# Shaping a nanobody against a Pseudomonadota ATPase with chaperone activity

Target sequence, possibly one domain of the ATPase: MADDYQIEIPPSFTALYTDARHRLTVPLAWLRERYEVCEDLAQQLIESAQHIHHDLGVPQHEVLQRMQAGLLTPEAGFDAAQGRWVLLRLTELLGWGWDWERG

Starting nanobody: DVQLVESGGGLVQAGGSLRLSCAASGFTVSSYYTYWGRQAPGKGREWVSGINPLTDSTAYASSVKGRFTISRDNAKNTLYLQMNNLKPEDTALYYCARDGFIGIGPDYWGQGTQVTVSS

The site is mostly helical. Target E62 and R66 offer charges to binder Y33 and D99. CDR2 lies against target Q65, Q68, A69 and L72, CDR3 reaches target L41, L45 and E75, and framework W47 rests on the target loop at V58 and P59.

Numbering is sequential along each chain, with no antibody scheme, and all substitutions are in the binder. Every structure here is modeled, and every verdict on binding is a prediction drawn from such models, not a measurement. Each candidate is made from, and compared with, the best design so far: the incumbent.

## 1. I102R

In CDR3, I102 rests against target L41 and L45. Predicted affinity rises sharply with arginine, and this candidate becomes the incumbent.

R102 keeps target L41, trades L45 for A76 and F78, and forms a backbone-to-backbone hydrogen bond with target G70. Binder W47 and N52 gain hydrogen bonds to the target backbone at L56 and Q65. The longer side chain probably reaches farther across the hydrophobic patch, helping seat the nanobody.

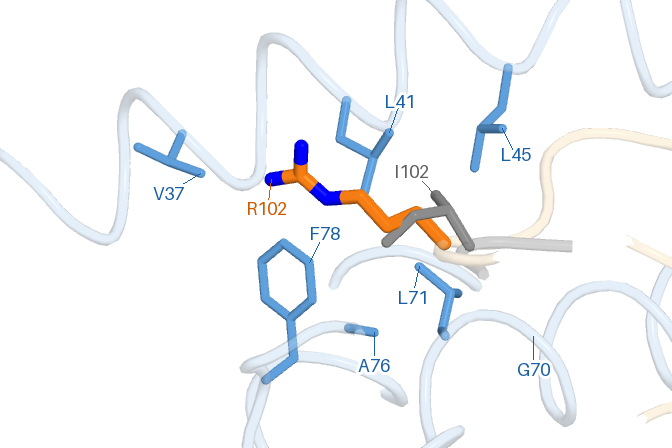
I102R, with the old side chain gray, the new one orange, and target residues including L41, A76 and F78 blue. These views use one predicted model apiece and draw its polar contacts as dashes; some don't hold up in repeat predictions, and the text doesn't count them.

## 2. G103F

G103 in CDR3 only grazes target L45, M67, G70 and L71. The phenylalanine candidate underperforms in silico.

F103 contacts target R66, M67, A69 and G70, and its backbone hydrogen-bonds to target S48. However, binder R102 loses target G70 and A76, suggesting that the ring displaces its neighbor.

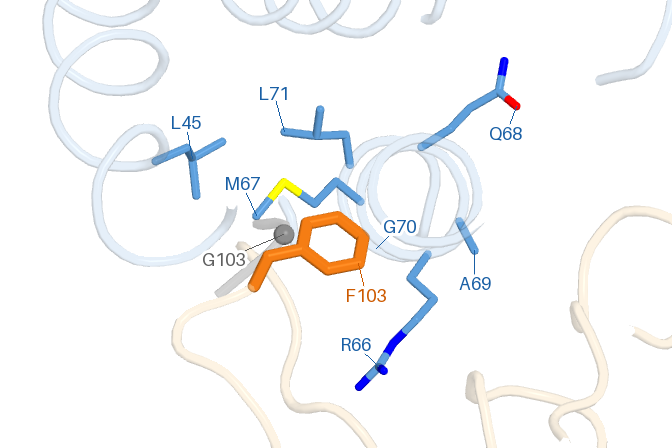
G103F beside target R66, M67, A69 and G70.

## 3. R102W/G103N

R102 engages target L41, G70, A76 and F78, while G103 skims the adjacent surface. Replacing both makes predicted affinity fall steeply.

No reliable bound arrangement emerges, so contacts cannot explain the loss, and neither substitution can be singled out.

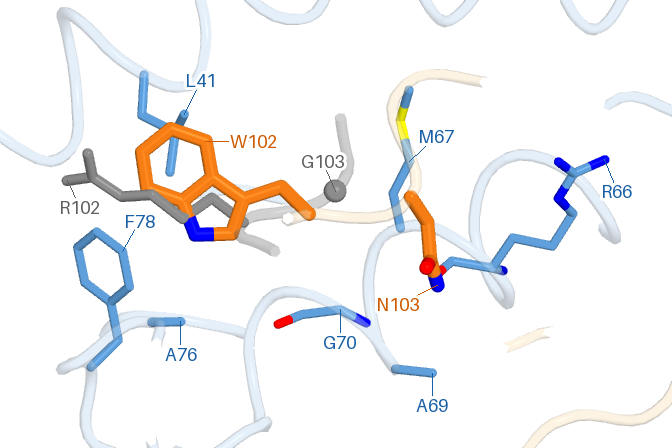
R102W/G103N with target L41, G70, A76 and F78.

## 4. G105T

Further along CDR3, G105 lightly brushes target I52. With threonine, predicted affinity falls.

T105 finds no lasting partner, and contact with target A76 passes from binder R102 to F101. A branched residue may disturb a loop shape that glycine allows.

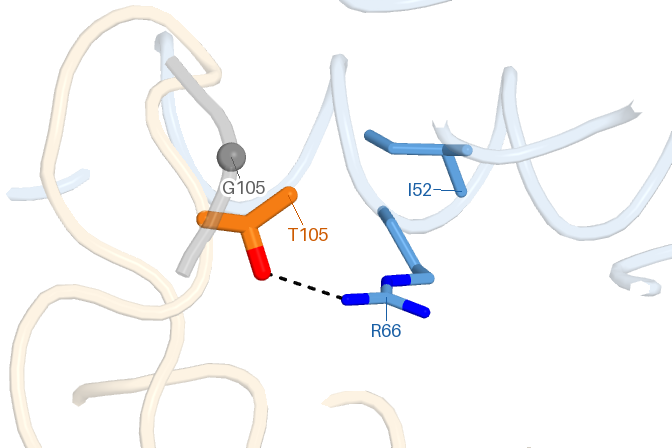
G105T near target I52 and R66.

## 5. L54S

L54 in CDR2 lies against target Q68, A69 and L72. Serine underperforms the incumbent in silico.

S54 retains only a faint contact with target A69. It is probably too short and polar to cover this largely nonpolar surface.

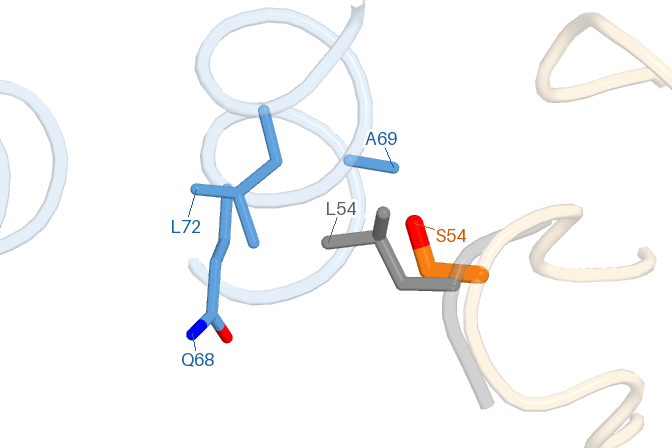
L54S facing target Q68, A69 and L72.

## 6. Y33R

Y33 in CDR1 hydrogen-bonds to target E62 and leans on both E62 and R66. Arginine brings a large fall in predicted affinity.

The nanobody cannot be placed with confidence. Although arginine could pair with target E62, it lacks the ring and might repel target R66.

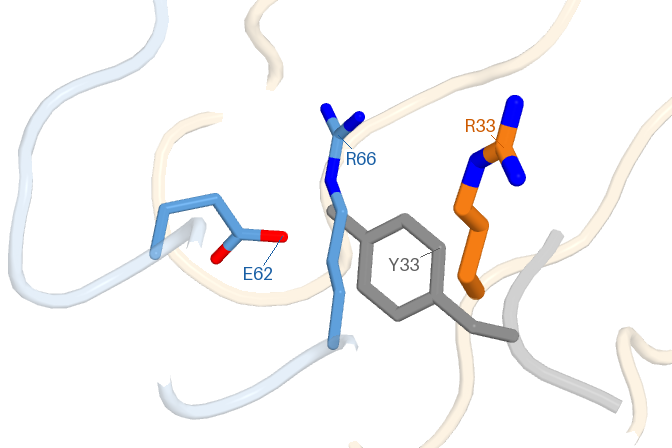
Y33R with target E62 and R66.

## 7. F101K/G103L

In CDR3, F101 contacts target E75, and G103 sits lightly against target L45, M67, G70 and L71. This candidate underperforms heavily in silico.

Modeling yields no trustworthy complex. Crowding at binder position 103 would fit candidate 2, but the lysine may also contribute.

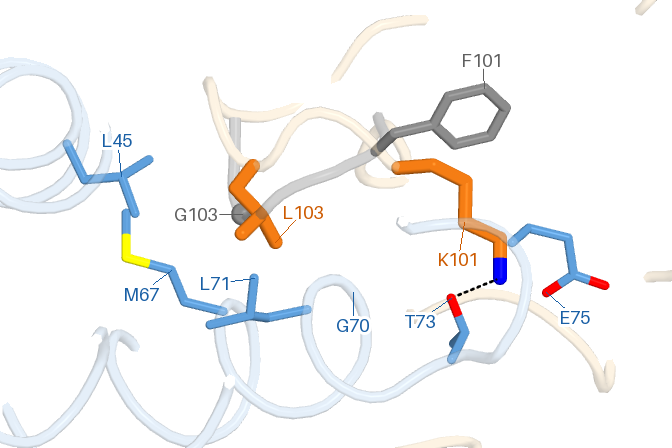
F101K/G103L near target M67, G70, L71 and E75.

## 8. L54T

The incumbent's L54 still covers target Q68, A69 and L72. Predicted affinity falls when threonine replaces it.

T54 scarcely reaches target A69, and binder R102 loses its bond to target G70. As with serine, reduced nonpolar coverage is a likely cause.

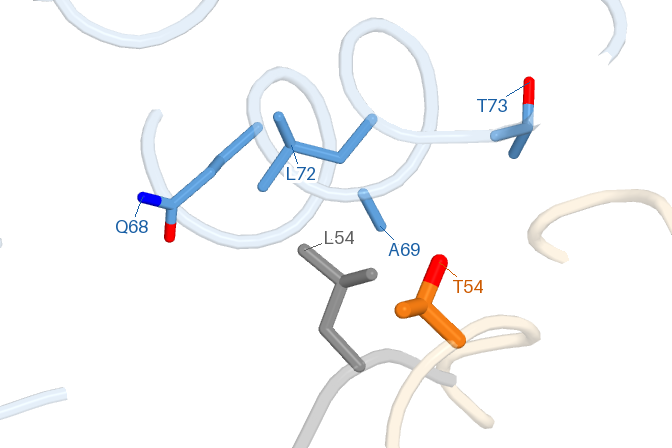
L54T beside target Q68, A69, L72 and T73.

## 9. T28S/L54I

T28 in CDR1 has no persistent target contact, whereas L54 meets target Q68, A69 and L72. Predicted affinity is essentially unchanged, so the incumbent stays.

S28 remains unengaged, and I54 keeps only target A69. CDR3 gains contacts with target A76 and L45 but loses the G70 bond. Isoleucine may preserve enough hydrophobic bulk, though it is not tested alone.

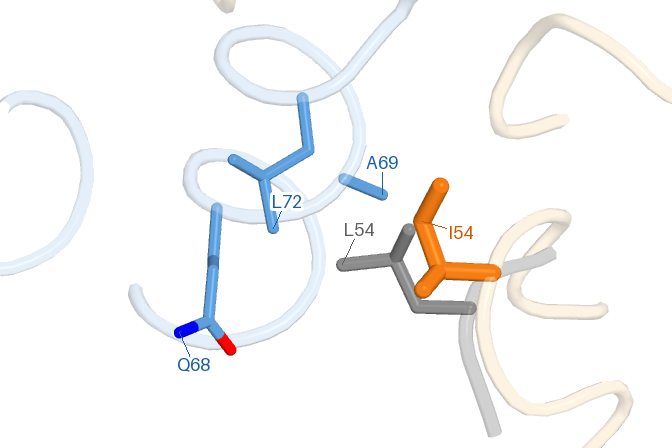
L54I with target Q68, A69 and L72.

## 10. I104Y

I104 in CDR3 makes only glancing contact with target L45. Tyrosine outperforms it in silico, and I104Y joins I102R in the incumbent.

Y104 lies against target L41 and L45 and hydrogen-bonds to target Q44, while its backbone bonds to target S48. A ring with a hydroxyl tip appears well suited to this hydrophobic patch with a polar rim.

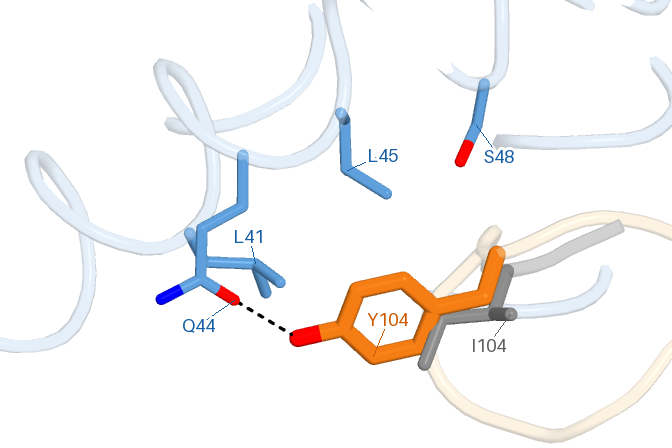
I104Y against target L41, Q44, L45 and S48.

## 11. Y33A/R102K

Y33 bonds to target E62 and rests on R66. R102 contacts target L41, A76 and F78 and bonds to the target backbone at G70 and A76. Together, the substitutions send predicted affinity far lower.

No dependable pose results. Alanine removes the ring and hydroxyl, and lysine lacks arginine's broad hydrogen-bonding head; either loss could matter.

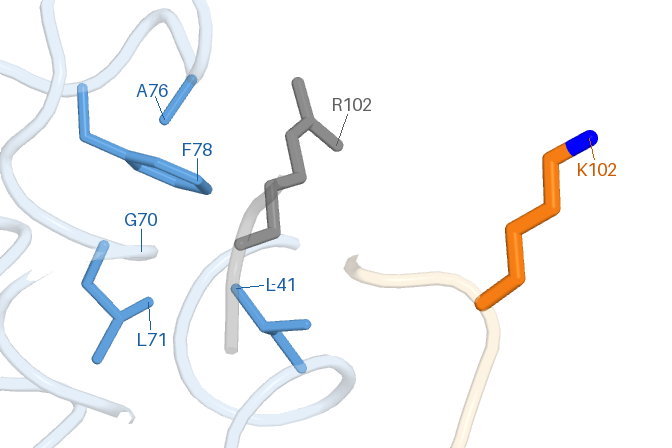
R102K laid onto the earlier design's pose, near target L41, G70, A76 and F78.

## 12. G103F

Now beside Y104, G103 grazes target L45, S48, M67, G70 and L71. In this setting, phenylalanine underperforms by a wide margin in silico.

This time the binding arrangement is uncertain. Neighboring rings may compete for limited room.

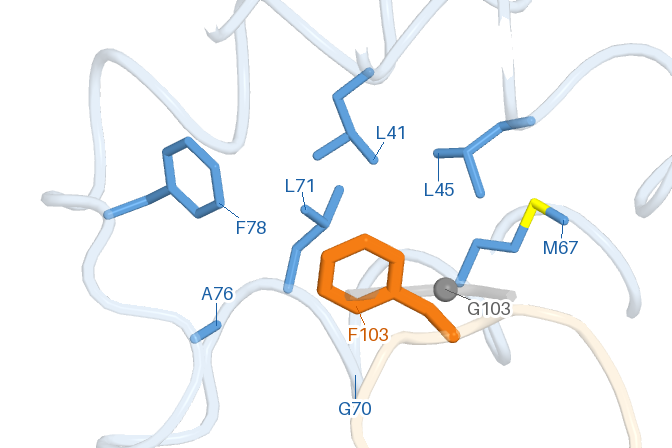
G103F among target L41, L45, M67, L71 and F78.

## 13. Y33T

Threonine replaces Y33, the partner of target E62 and R66. Predicted affinity falls drastically.

There is no convincing complex to inspect. Considered with Y33R, the result suggests that hydrogen-bonding ability is insufficient without tyrosine's reach and flat ring.

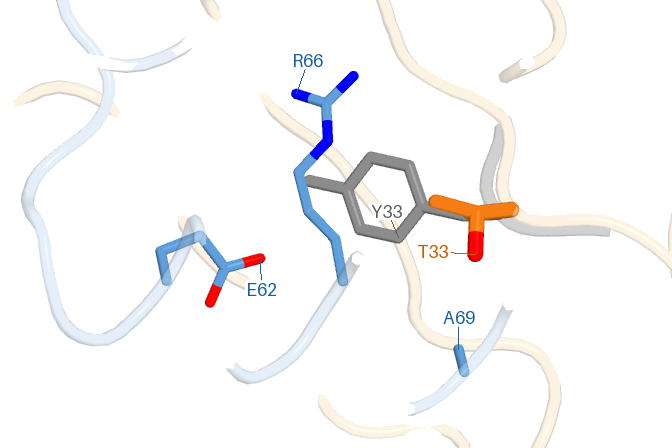
Y33T laid onto the earlier design's pose, with target E62, R66 and A69.

## 14. G103S

Serine adds a small side chain where G103 skims target L45, S48, M67, G70 and L71. The candidate greatly underperforms in silico.

S103 merely brushes target S48. Binder Y104 gains target G70 and L71, but R102 loses target L41, and W47 and N52 also shed contacts. Even a small side chain seems to shift the loop.

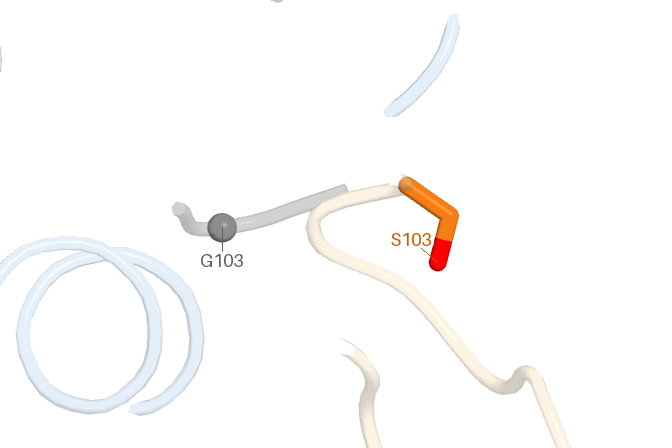
G103S, with the old binder laid onto the new pose and no target residue close enough to draw.

## 15. Y35F/F101P

Y35 in CDR1 rests on target R66, and F101 in CDR3 on target E75. Predicted affinity rises, and both substitutions enter the incumbent.

F35 and P101 keep the same partners, so contacts do not explain the gain. Proline may stiffen CDR3, or phenylalanine may avoid burying an unpaired hydroxyl, but neither is isolated.

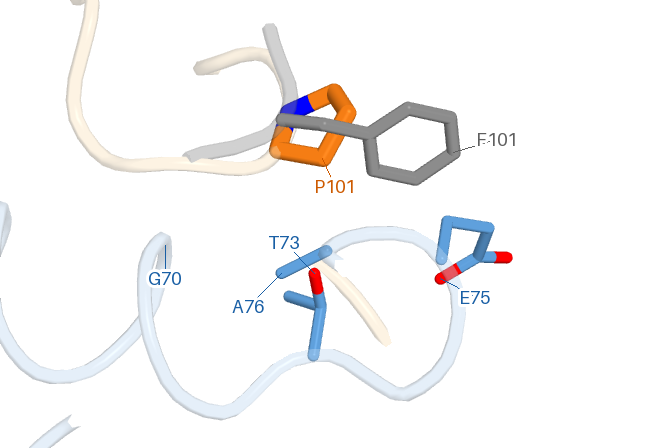
F101P near target T73, E75 and A76.

## 16. D99E

D99 in CDR3 forms a salt bridge with target R66. Glutamate causes a steep fall in predicted affinity.

E99 keeps the bridge and adds packing against target R66, while binder W47 loses its packing against target L56. These changes hardly account for so large a loss; perhaps the extra methylene strains the fit.

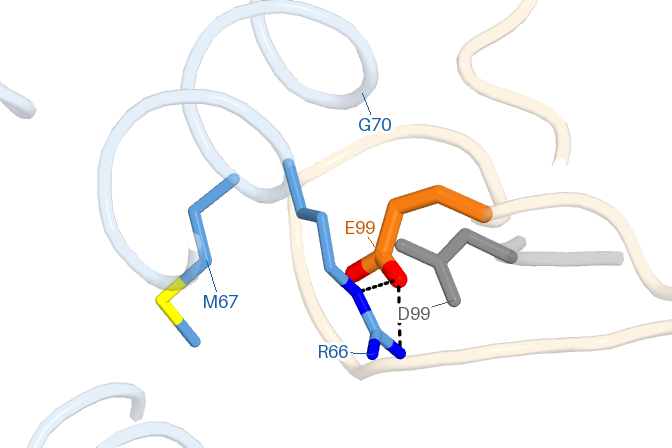
D99E with target R66, M67 and G70.

## 17. G103V

Valine replaces G103, still in light contact with target L45, S48, M67, G70 and L71. In silico, the candidate underperforms severely.

V103 makes no stable contact, binder F35 leaves target R66, and binder R102 loses its bond to target G70. The loop probably depends on glycine's small size or backbone freedom.

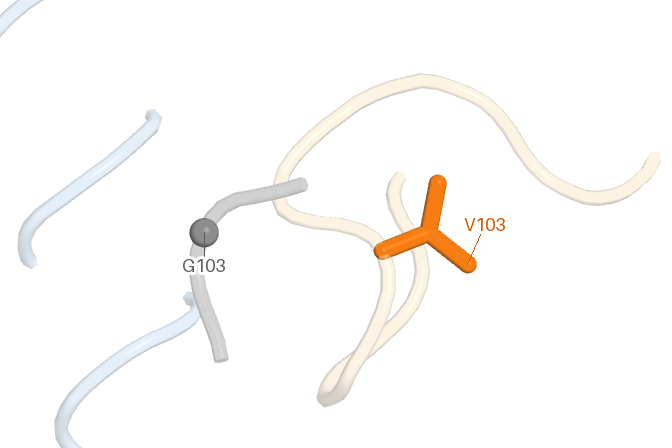
G103V, with the old binder laid onto the new pose and no target residue within drawing range.

## 18. F35Q/A59R

F35 in CDR1 touches target R66, and A59 in CDR2 touches target E62. Predicted affinity falls, leaving the incumbent in place.

Q35 hydrogen-bonds to target R66, and R59 adds a salt bridge with target E62. These interactions may not repay the cost of shedding water and losing the ring, though the two effects cannot be separated.

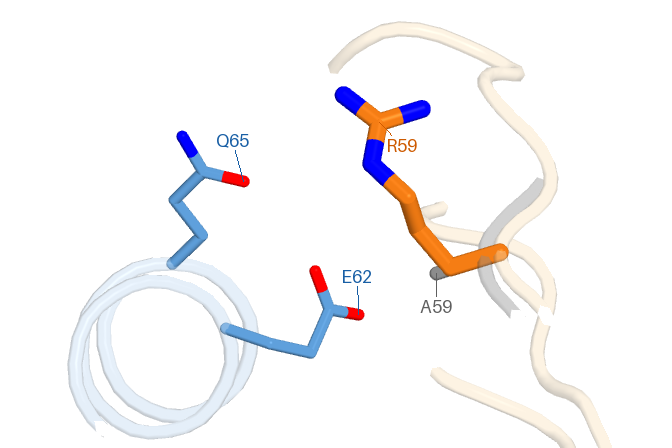
A59R beside target E62 and Q65.

## The final design

The best design carries Y35F/F101P/I102R/I104Y. It far outperforms the start in silico, and its interface is predicted with moderate confidence.

Final sequence: DVQLVESGGGLVQAGGSLRLSCAASGFTVSSYYTFWGRQAPGKGREWVSGINPLTDSTAYASSVKGRFTISRDNAKNTLYLQMNNLKPEDTALYYCARDGPRGYGPDYWGQGTQVTVSS

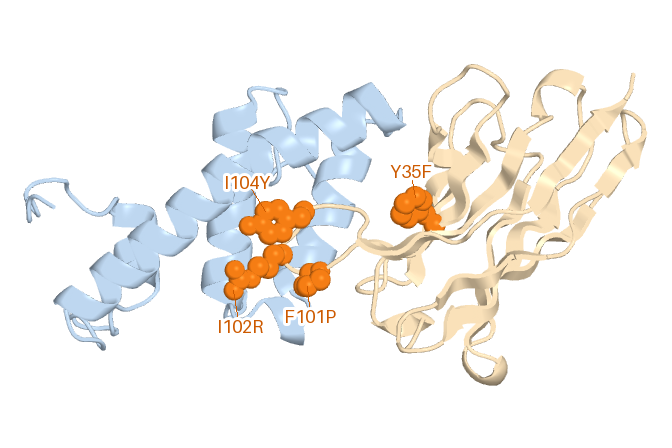
The final complex, with the target pale blue, the binder pale orange, and side chains that differ from the start as orange spheres.

## What this target wants from a binder

In CDR3, the predictions favor arginine at 102, reaching target A76 and F78 with its backbone bonded to target G70, and tyrosine at 104, covering target L41 and L45 while bonding to Q44. They favor glycine at 103 over every replacement tried, and glycine over threonine at 105.

Around target E62 and R66, the models prefer binder Y33 and the short acid D99. Binder F35 and P101 are favored as a pair. A sizable hydrophobic residue at binder position 54 suits the surface around target A69. Framework W47, never varied, holds target L56, V58 and P59.

The predictions discourage side chains at binder position 103, small polar residues at 54, removing the ring at 33 and lengthening the acid at 99. Added polar contacts do not guarantee a predicted gain, so judge each substitution by its effect on the whole interface.